Designing a minibinder against the replication protein A 14 kDa subunit

The binder covers a surface formed by the target's C-terminal helix, the tail that follows it and a stretch near the N-terminus. The target is the 14 kDa subunit of replication protein A from Chlamydomonadales, and the binder has 89 residues and three helices. All structures are computed, and every verdict on binding comes from a prediction rather than an experiment.

Target sequence: MEDPIPRVNFETMQRYHGKKVTLCCQISQIENGQVRVMTADKGEVTVVGGATPYEGRFVEVLGTVANPNTIQEIEHTNLSDNFSLDMYNELVKLSHKDAYMGMFST

Starting binder: NNSLAGIKVAANLTPAEKRQRKRLLRRVRRLQRKLVAALGAPDTRRSRRRRRRLFRKLEATAKEMEGYWDPESVREQERKRRRLERAYQ

Backbone model:
């Protein structure tokens, strides 16, 4: 049974340098193998190393946090254009409350 | 018995309590998956209601787990979070 990988936004991904995270985000720009995304809390992140095309407006990225604004992609899943980043951000906030730390992220 | 070590694992759970915590953790993970899947549904009154219901169940389950959590681990994560927030600027 695999350990859970934490779901993050820009603020919370800073806790996971060198670790795997899942990020749901909105695509801002795509340039030659690099994808710039906007997080649910309005941060900008660059996703590198993706092998397959990004489609639509929203994506779920599984990757490793390489530095404060970069994720090295392991894989991604295209999300519906109806995806609610606002509610995703509420999930991230809930899962990272100090009282619940470790519960959602091992 | 090291009392400092006992403080670090202050939630000295019985085997039954450990099983319940594991059960609640599985429920949290399942609800989280369901909620994320529901976030992609068309924005209707029904879908908004479903998302709110899933979120409230998730929150309630997390709250039920509070008594099974190691308080020292929580405080350490709080300190780390505050350090990272300062560095994040």

Each trial mutates the current lead, initially the starting binder, and is compared with it.

Trial 1. Q: What does F55L, in helix 2, do? A: Predicted affinity decreases. Binder Phe55 lies against target Met87, Glu90 and Leu94, whereas leucine reaches only Glu90. The smaller side chain probably covers this helix less well, and the mutation is dropped.

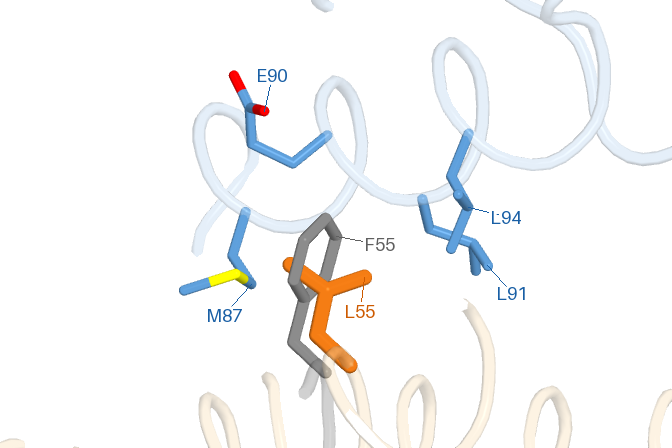
F55L beside target Met87, Glu90, Leu91 and Leu94, with the old side chain gray, the new one orange and target residues blue. Only one of the repeated predictions is pictured each time, with dashes for its possible hydrogen bonds; the text follows the consensus of the predictions, so the two can differ.

Trial 2. Q: How does I7L/Q32E, in the N-terminal loop and helix 1, fare? A: It is a better predicted binder and becomes the current lead. Binder Leu7 meets target Ala99, where isoleucine had no steady partner. Binder Glu32 keeps glutamine's contacts with target Leu91 and Phe104, adding a salt bridge to target Arg7 and a hydrogen bond to the Ser105 backbone. Either mutation could be responsible.

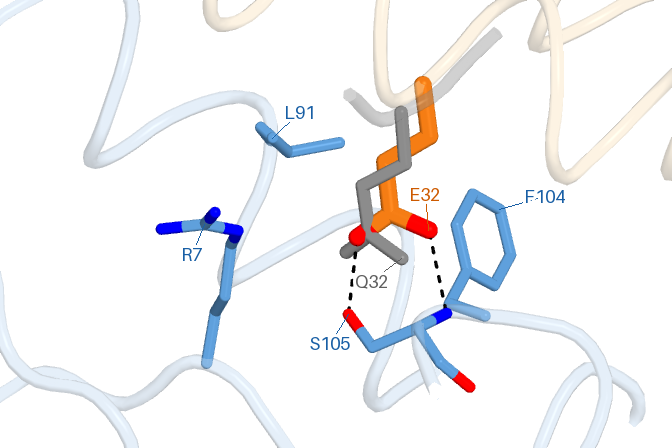
Q32E with target Arg7, Leu91, Phe104 and Ser105.

Trial 3. Q: What follows from V36L, in helix 1? A: Predicted affinity increases, and the mutation is kept. Valine touches target Arg7; the longer leucine also reaches target Leu91, plausibly filling out a hydrophobic patch. Binder Glu32 leaves Leu91 and gains hydrogen bonds to target Thr106.

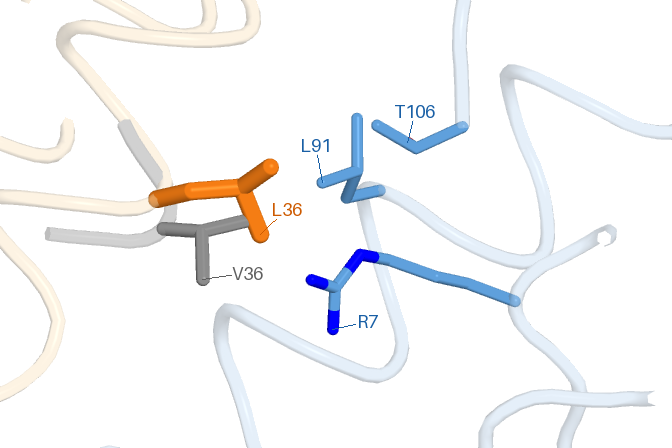
V36L with target Arg7, Leu91 and Thr106.

Trial 4. Q: Does A5G, in the N-terminal loop, matter? A: Predicted affinity is about the same, so the current lead stays. Alanine only grazes target Met101, and glycine has no steady contact. Binder Leu4 and Leu7 each lose a contact, apparently at little cost.

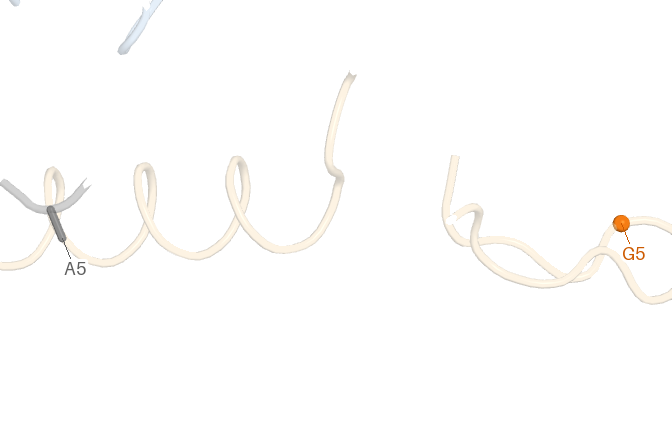
A5G, with the old binder overlaid on the new pose and no target residue near enough to draw.

Trial 5. Q: What is the effect of L25F, in helix 1? A: The predicted effect is neutral, and leucine stays. Both side chains rest on target Met103. The ring finds no further partner, suggesting that either hydrophobic residue serves.

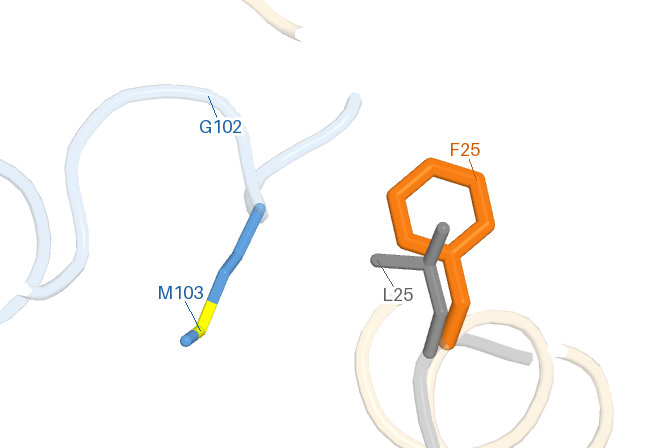
L25F with target Gly102 and Met103.

Trial 6. Q: How does R81K, in helix 3, compare? A: Predicted affinity is lower, so it is set aside. Binder Arg81 forms a salt bridge with target Asp98 and lies against target Arg15 despite their like charges. Lysine touches Asp98 but loses the bridge and the Arg15 contact. Positive charge alone seems insufficient without arginine's reach and flat guanidinium group.

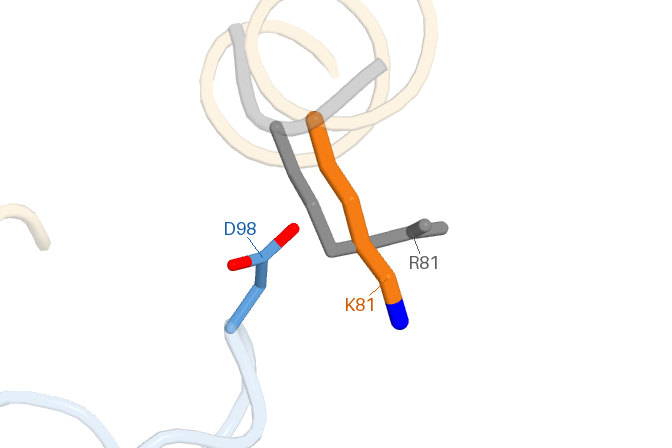
R81K with target Asp98, the old binder overlaid on the new pose.

Trial 7. Q: What happens with L58S/K63Y, both in helix 2? A: The pair makes a much poorer predicted binder and is discarded. Binder Leu58 sits against target Leu94 and Phe104, while serine only brushes Leu94. Tyrosine loses binder Lys63's faint contact with target Tyr100, and the binder shifts position. Lost hydrophobic packing is the likelier cause, though neither mutation is tested alone.

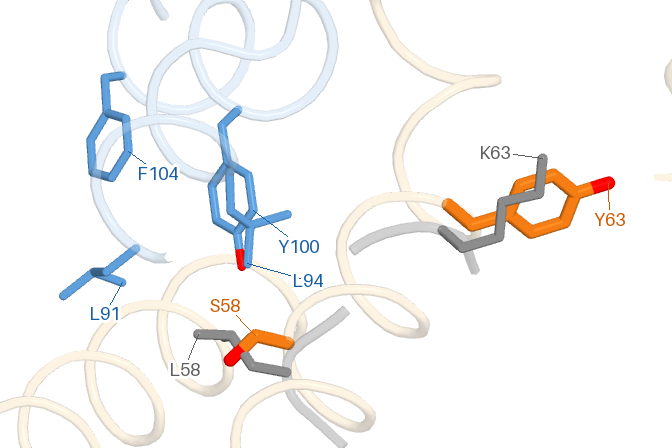
L58S/K63Y with target Leu91, Leu94, Tyr100 and Phe104.

Trial 8. Q: What about W69V, in the loop between helices 2 and 3? A: The predicted effect is positive, making this the current lead. Tryptophan hydrogen-bonds to the backbone of target Ala99 and leans on Met103; valine scarcely reaches either. Binder Val74 replaces Glu78 in packing against target Asp98. That may ease repulsion, but the two acids remain close, and the contacts do not clearly explain the gain.

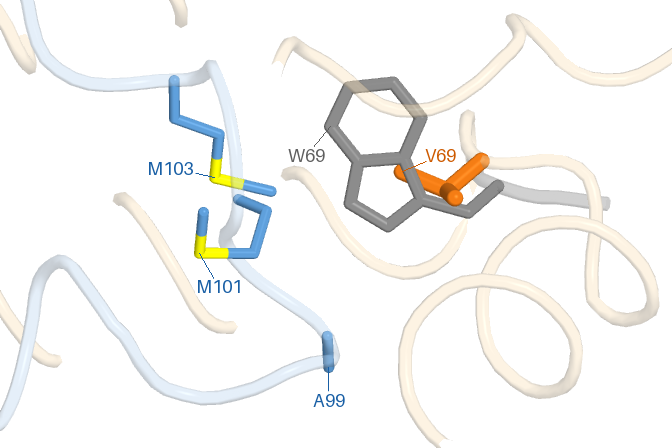
W69V with target Ala99, Met101 and Met103.

Trial 9. Q: What does R81Q do in helix 3? A: Predicted affinity decreases sharply, and arginine stays. Glutamine still touches target Arg15 but loses both packing and the salt bridge with target Asp98. Pairing with that acid appears to outweigh any relief from removing a positive charge beside Arg15.

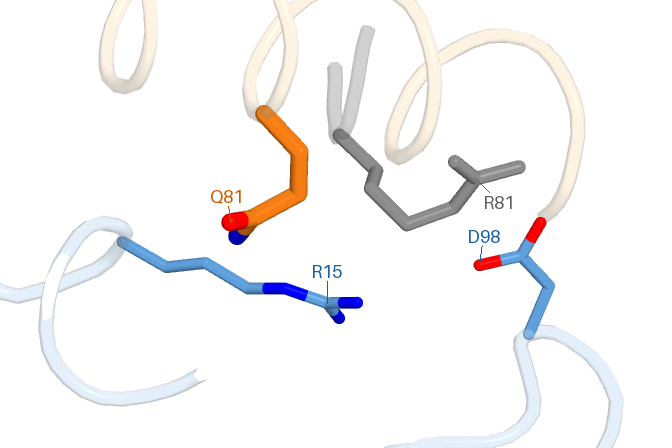
R81Q with target Arg15 and Asp98.

Trial 10. Q: How does F55L/Y88F, in helices 2 and 3, fare? A: Predicted affinity hardly moves, and the pair is not kept. Binder Leu55 holds target Met87 and Glu90 but loses Leu94. Binder Phe88 meets target Gln14 and His17 just as tyrosine does. A new salt bridge from binder Glu59 to target Lys97 might offset the loss, or Y88F might compensate.

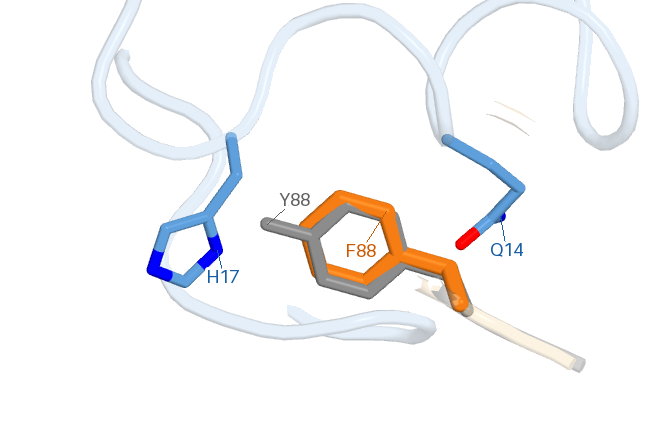
Y88F with target Gln14 and His17.

Trial 11. Q: Does the charge reversal K63E, in helix 2, matter? A: Predicted affinity is essentially unchanged, and the current lead stands. Lysine and glutamate both just skim target Tyr100, so charge at this peripheral position seems unimportant.

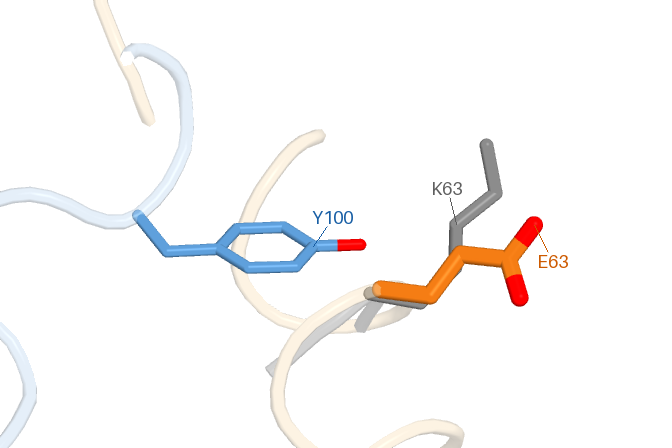
K63E with target Tyr100.

Trial 12. Q: What comes of R81Y/Y88F, both in helix 3? A: The predicted effect is strongly negative, and both are dropped. Binder Tyr81 touches target Arg15 but gives up the salt bridge to Asp98. Binder Phe88 no longer holds target Gln14 or His17. The broken bridge fits the other results at position 81, although both mutations may contribute.

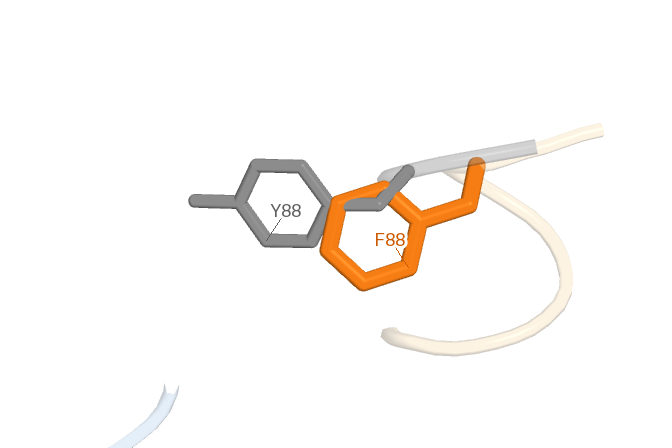
Y88F, with the old binder overlaid on the new pose and no target residue within drawing range.

Trial 13. Q: How does L58V/Q77R, in helices 2 and 3, compare? A: It is a poorer predicted binder and is not adopted. Binder Val58 retains leucine's contacts with target Leu94 and Phe104, though perhaps less snugly. Binder Arg77 keeps glutamine's contact with target Met101 but loses Asp98, forming no salt bridge. Their effects cannot be separated.

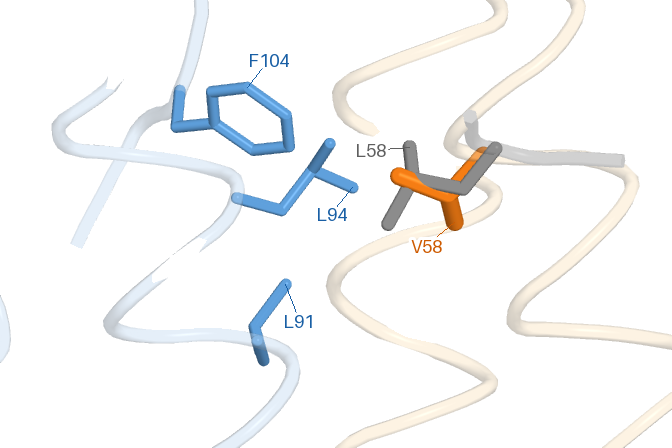
L58V with target Leu91, Leu94 and Phe104.

Trial 14. Q: What does the charge reversal E85R do in helix 3? A: Predicted affinity is lower, so glutamate stays. Binder Glu85 sits near the like-charged target Glu11 but forms a salt bridge with target Arg15. Arginine loses that bridge and hardly reaches Glu11, probably giving up one ion pair without gaining another.

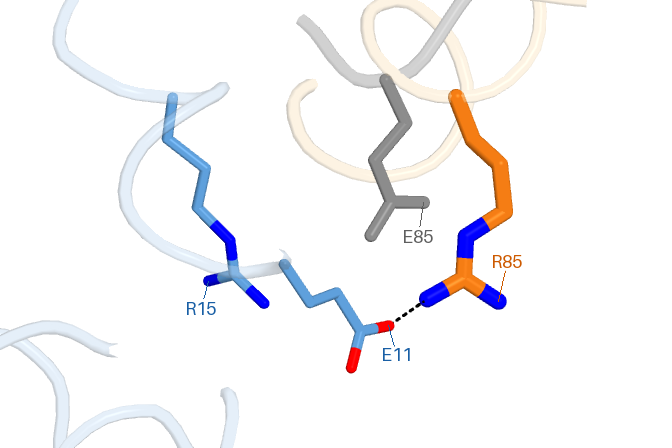
E85R with target Glu11 and Arg15.

Trial 15. Q: What is the effect of F55L/E59Y, both in helix 2? A: Predicted affinity is far lower, and the current lead remains. Binder Leu55 keeps target Met87 and Glu90 but again loses Leu94, which binder Tyr59 touches as glutamate does. Tyrosine cannot form the salt bridge to target Lys97 seen in trial 10, which may matter, but the contacts do not account for so large a drop.

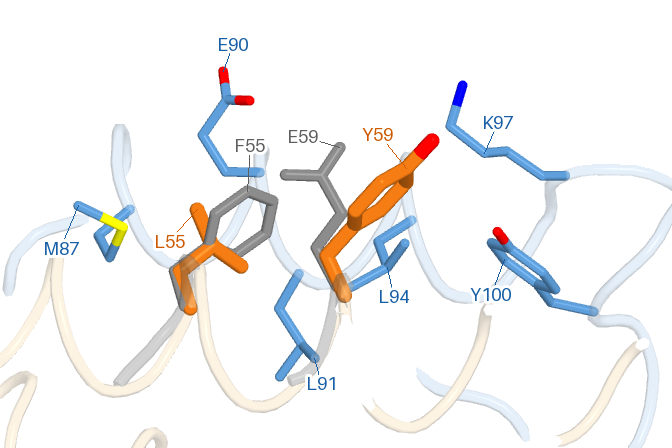
F55L/E59Y with target Met87, Glu90, Leu91, Leu94, Lys97 and Tyr100.

Trial 16. Q: How does L35I/K63L, in helices 1 and 2, fare? A: Predicted affinity decreases steeply, and the pair is discarded. Binder Leu35 nestles against target Met87 and Leu91, while isoleucine only grazes Leu91. Position 63 stays marginal to target Tyr100. The binder shifts, and its Arg29 loses hydrogen bonds to the backbone of target Gly102 and Met103. Isoleucine's different branching is the likelier cause, though it is not tested alone.

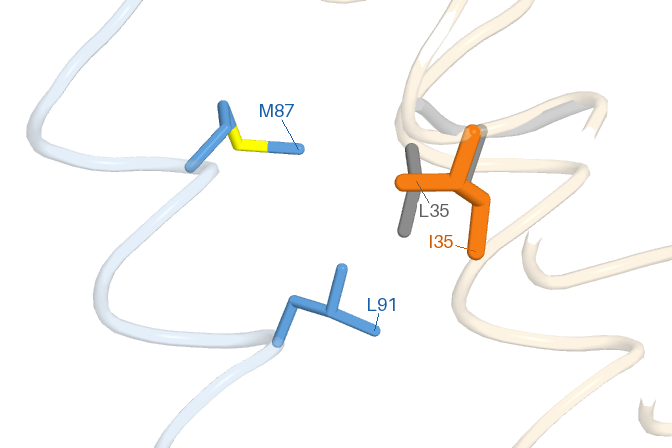
L35I with target Met87 and Leu91.

The best design overall comes from trial 8 and carries I7L/Q32E/V36L/W69V. It is a far better predicted binder than the start, with a confidently modelled interface.

Final binder: NNSLAGLKVAANLTPAEKRQRKRLLRRVRRLERKLLAALGAPDTRRSRRRRRRLFRKLEATAKEMEGYVDPESVREQERKRRRLERAYQ

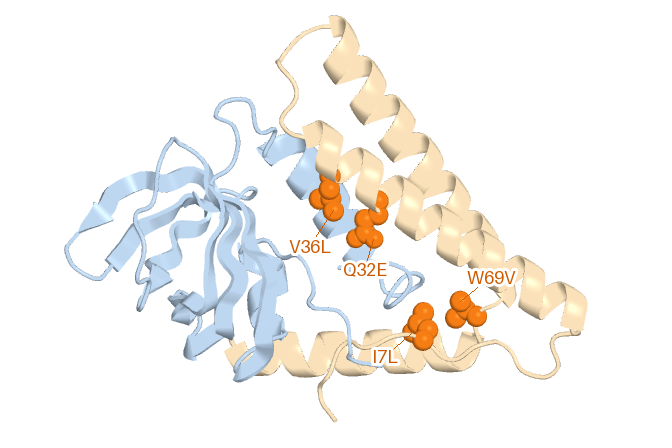
The final complex, with the target pale blue, the binder pale orange and side chains that differ from the start as orange spheres.

What does this target want? The predictions favor hydrophobic cover for target Met87, Leu91, Leu94 and Phe104, supplied by binder Leu35, Leu36, Leu39, Phe55 and Leu58. Leucine is preferred to valine at 36, while designs that reshape 35 or shrink 55 or 58 usually fare worse.

Along the target's tail, they favor binder Leu7 and Glu32, known only as a pair. In the final model, Leu7 meets target Ala99 and Met101, and Glu32 hydrogen-bonds to target Ser105 and Thr106, without its earlier salt bridge. Valine is preferred to tryptophan at binder position 69, whereas glycine at 5, phenylalanine at 25 and glutamate at 63 make little difference.

On helix 3, the predictions favor binder Arg81 for target Asp98 and binder Glu85 for target Arg15. Avoid trading away either salt bridge to remove a nearby like charge, and avoid treating lysine as a stand-in for arginine at 81.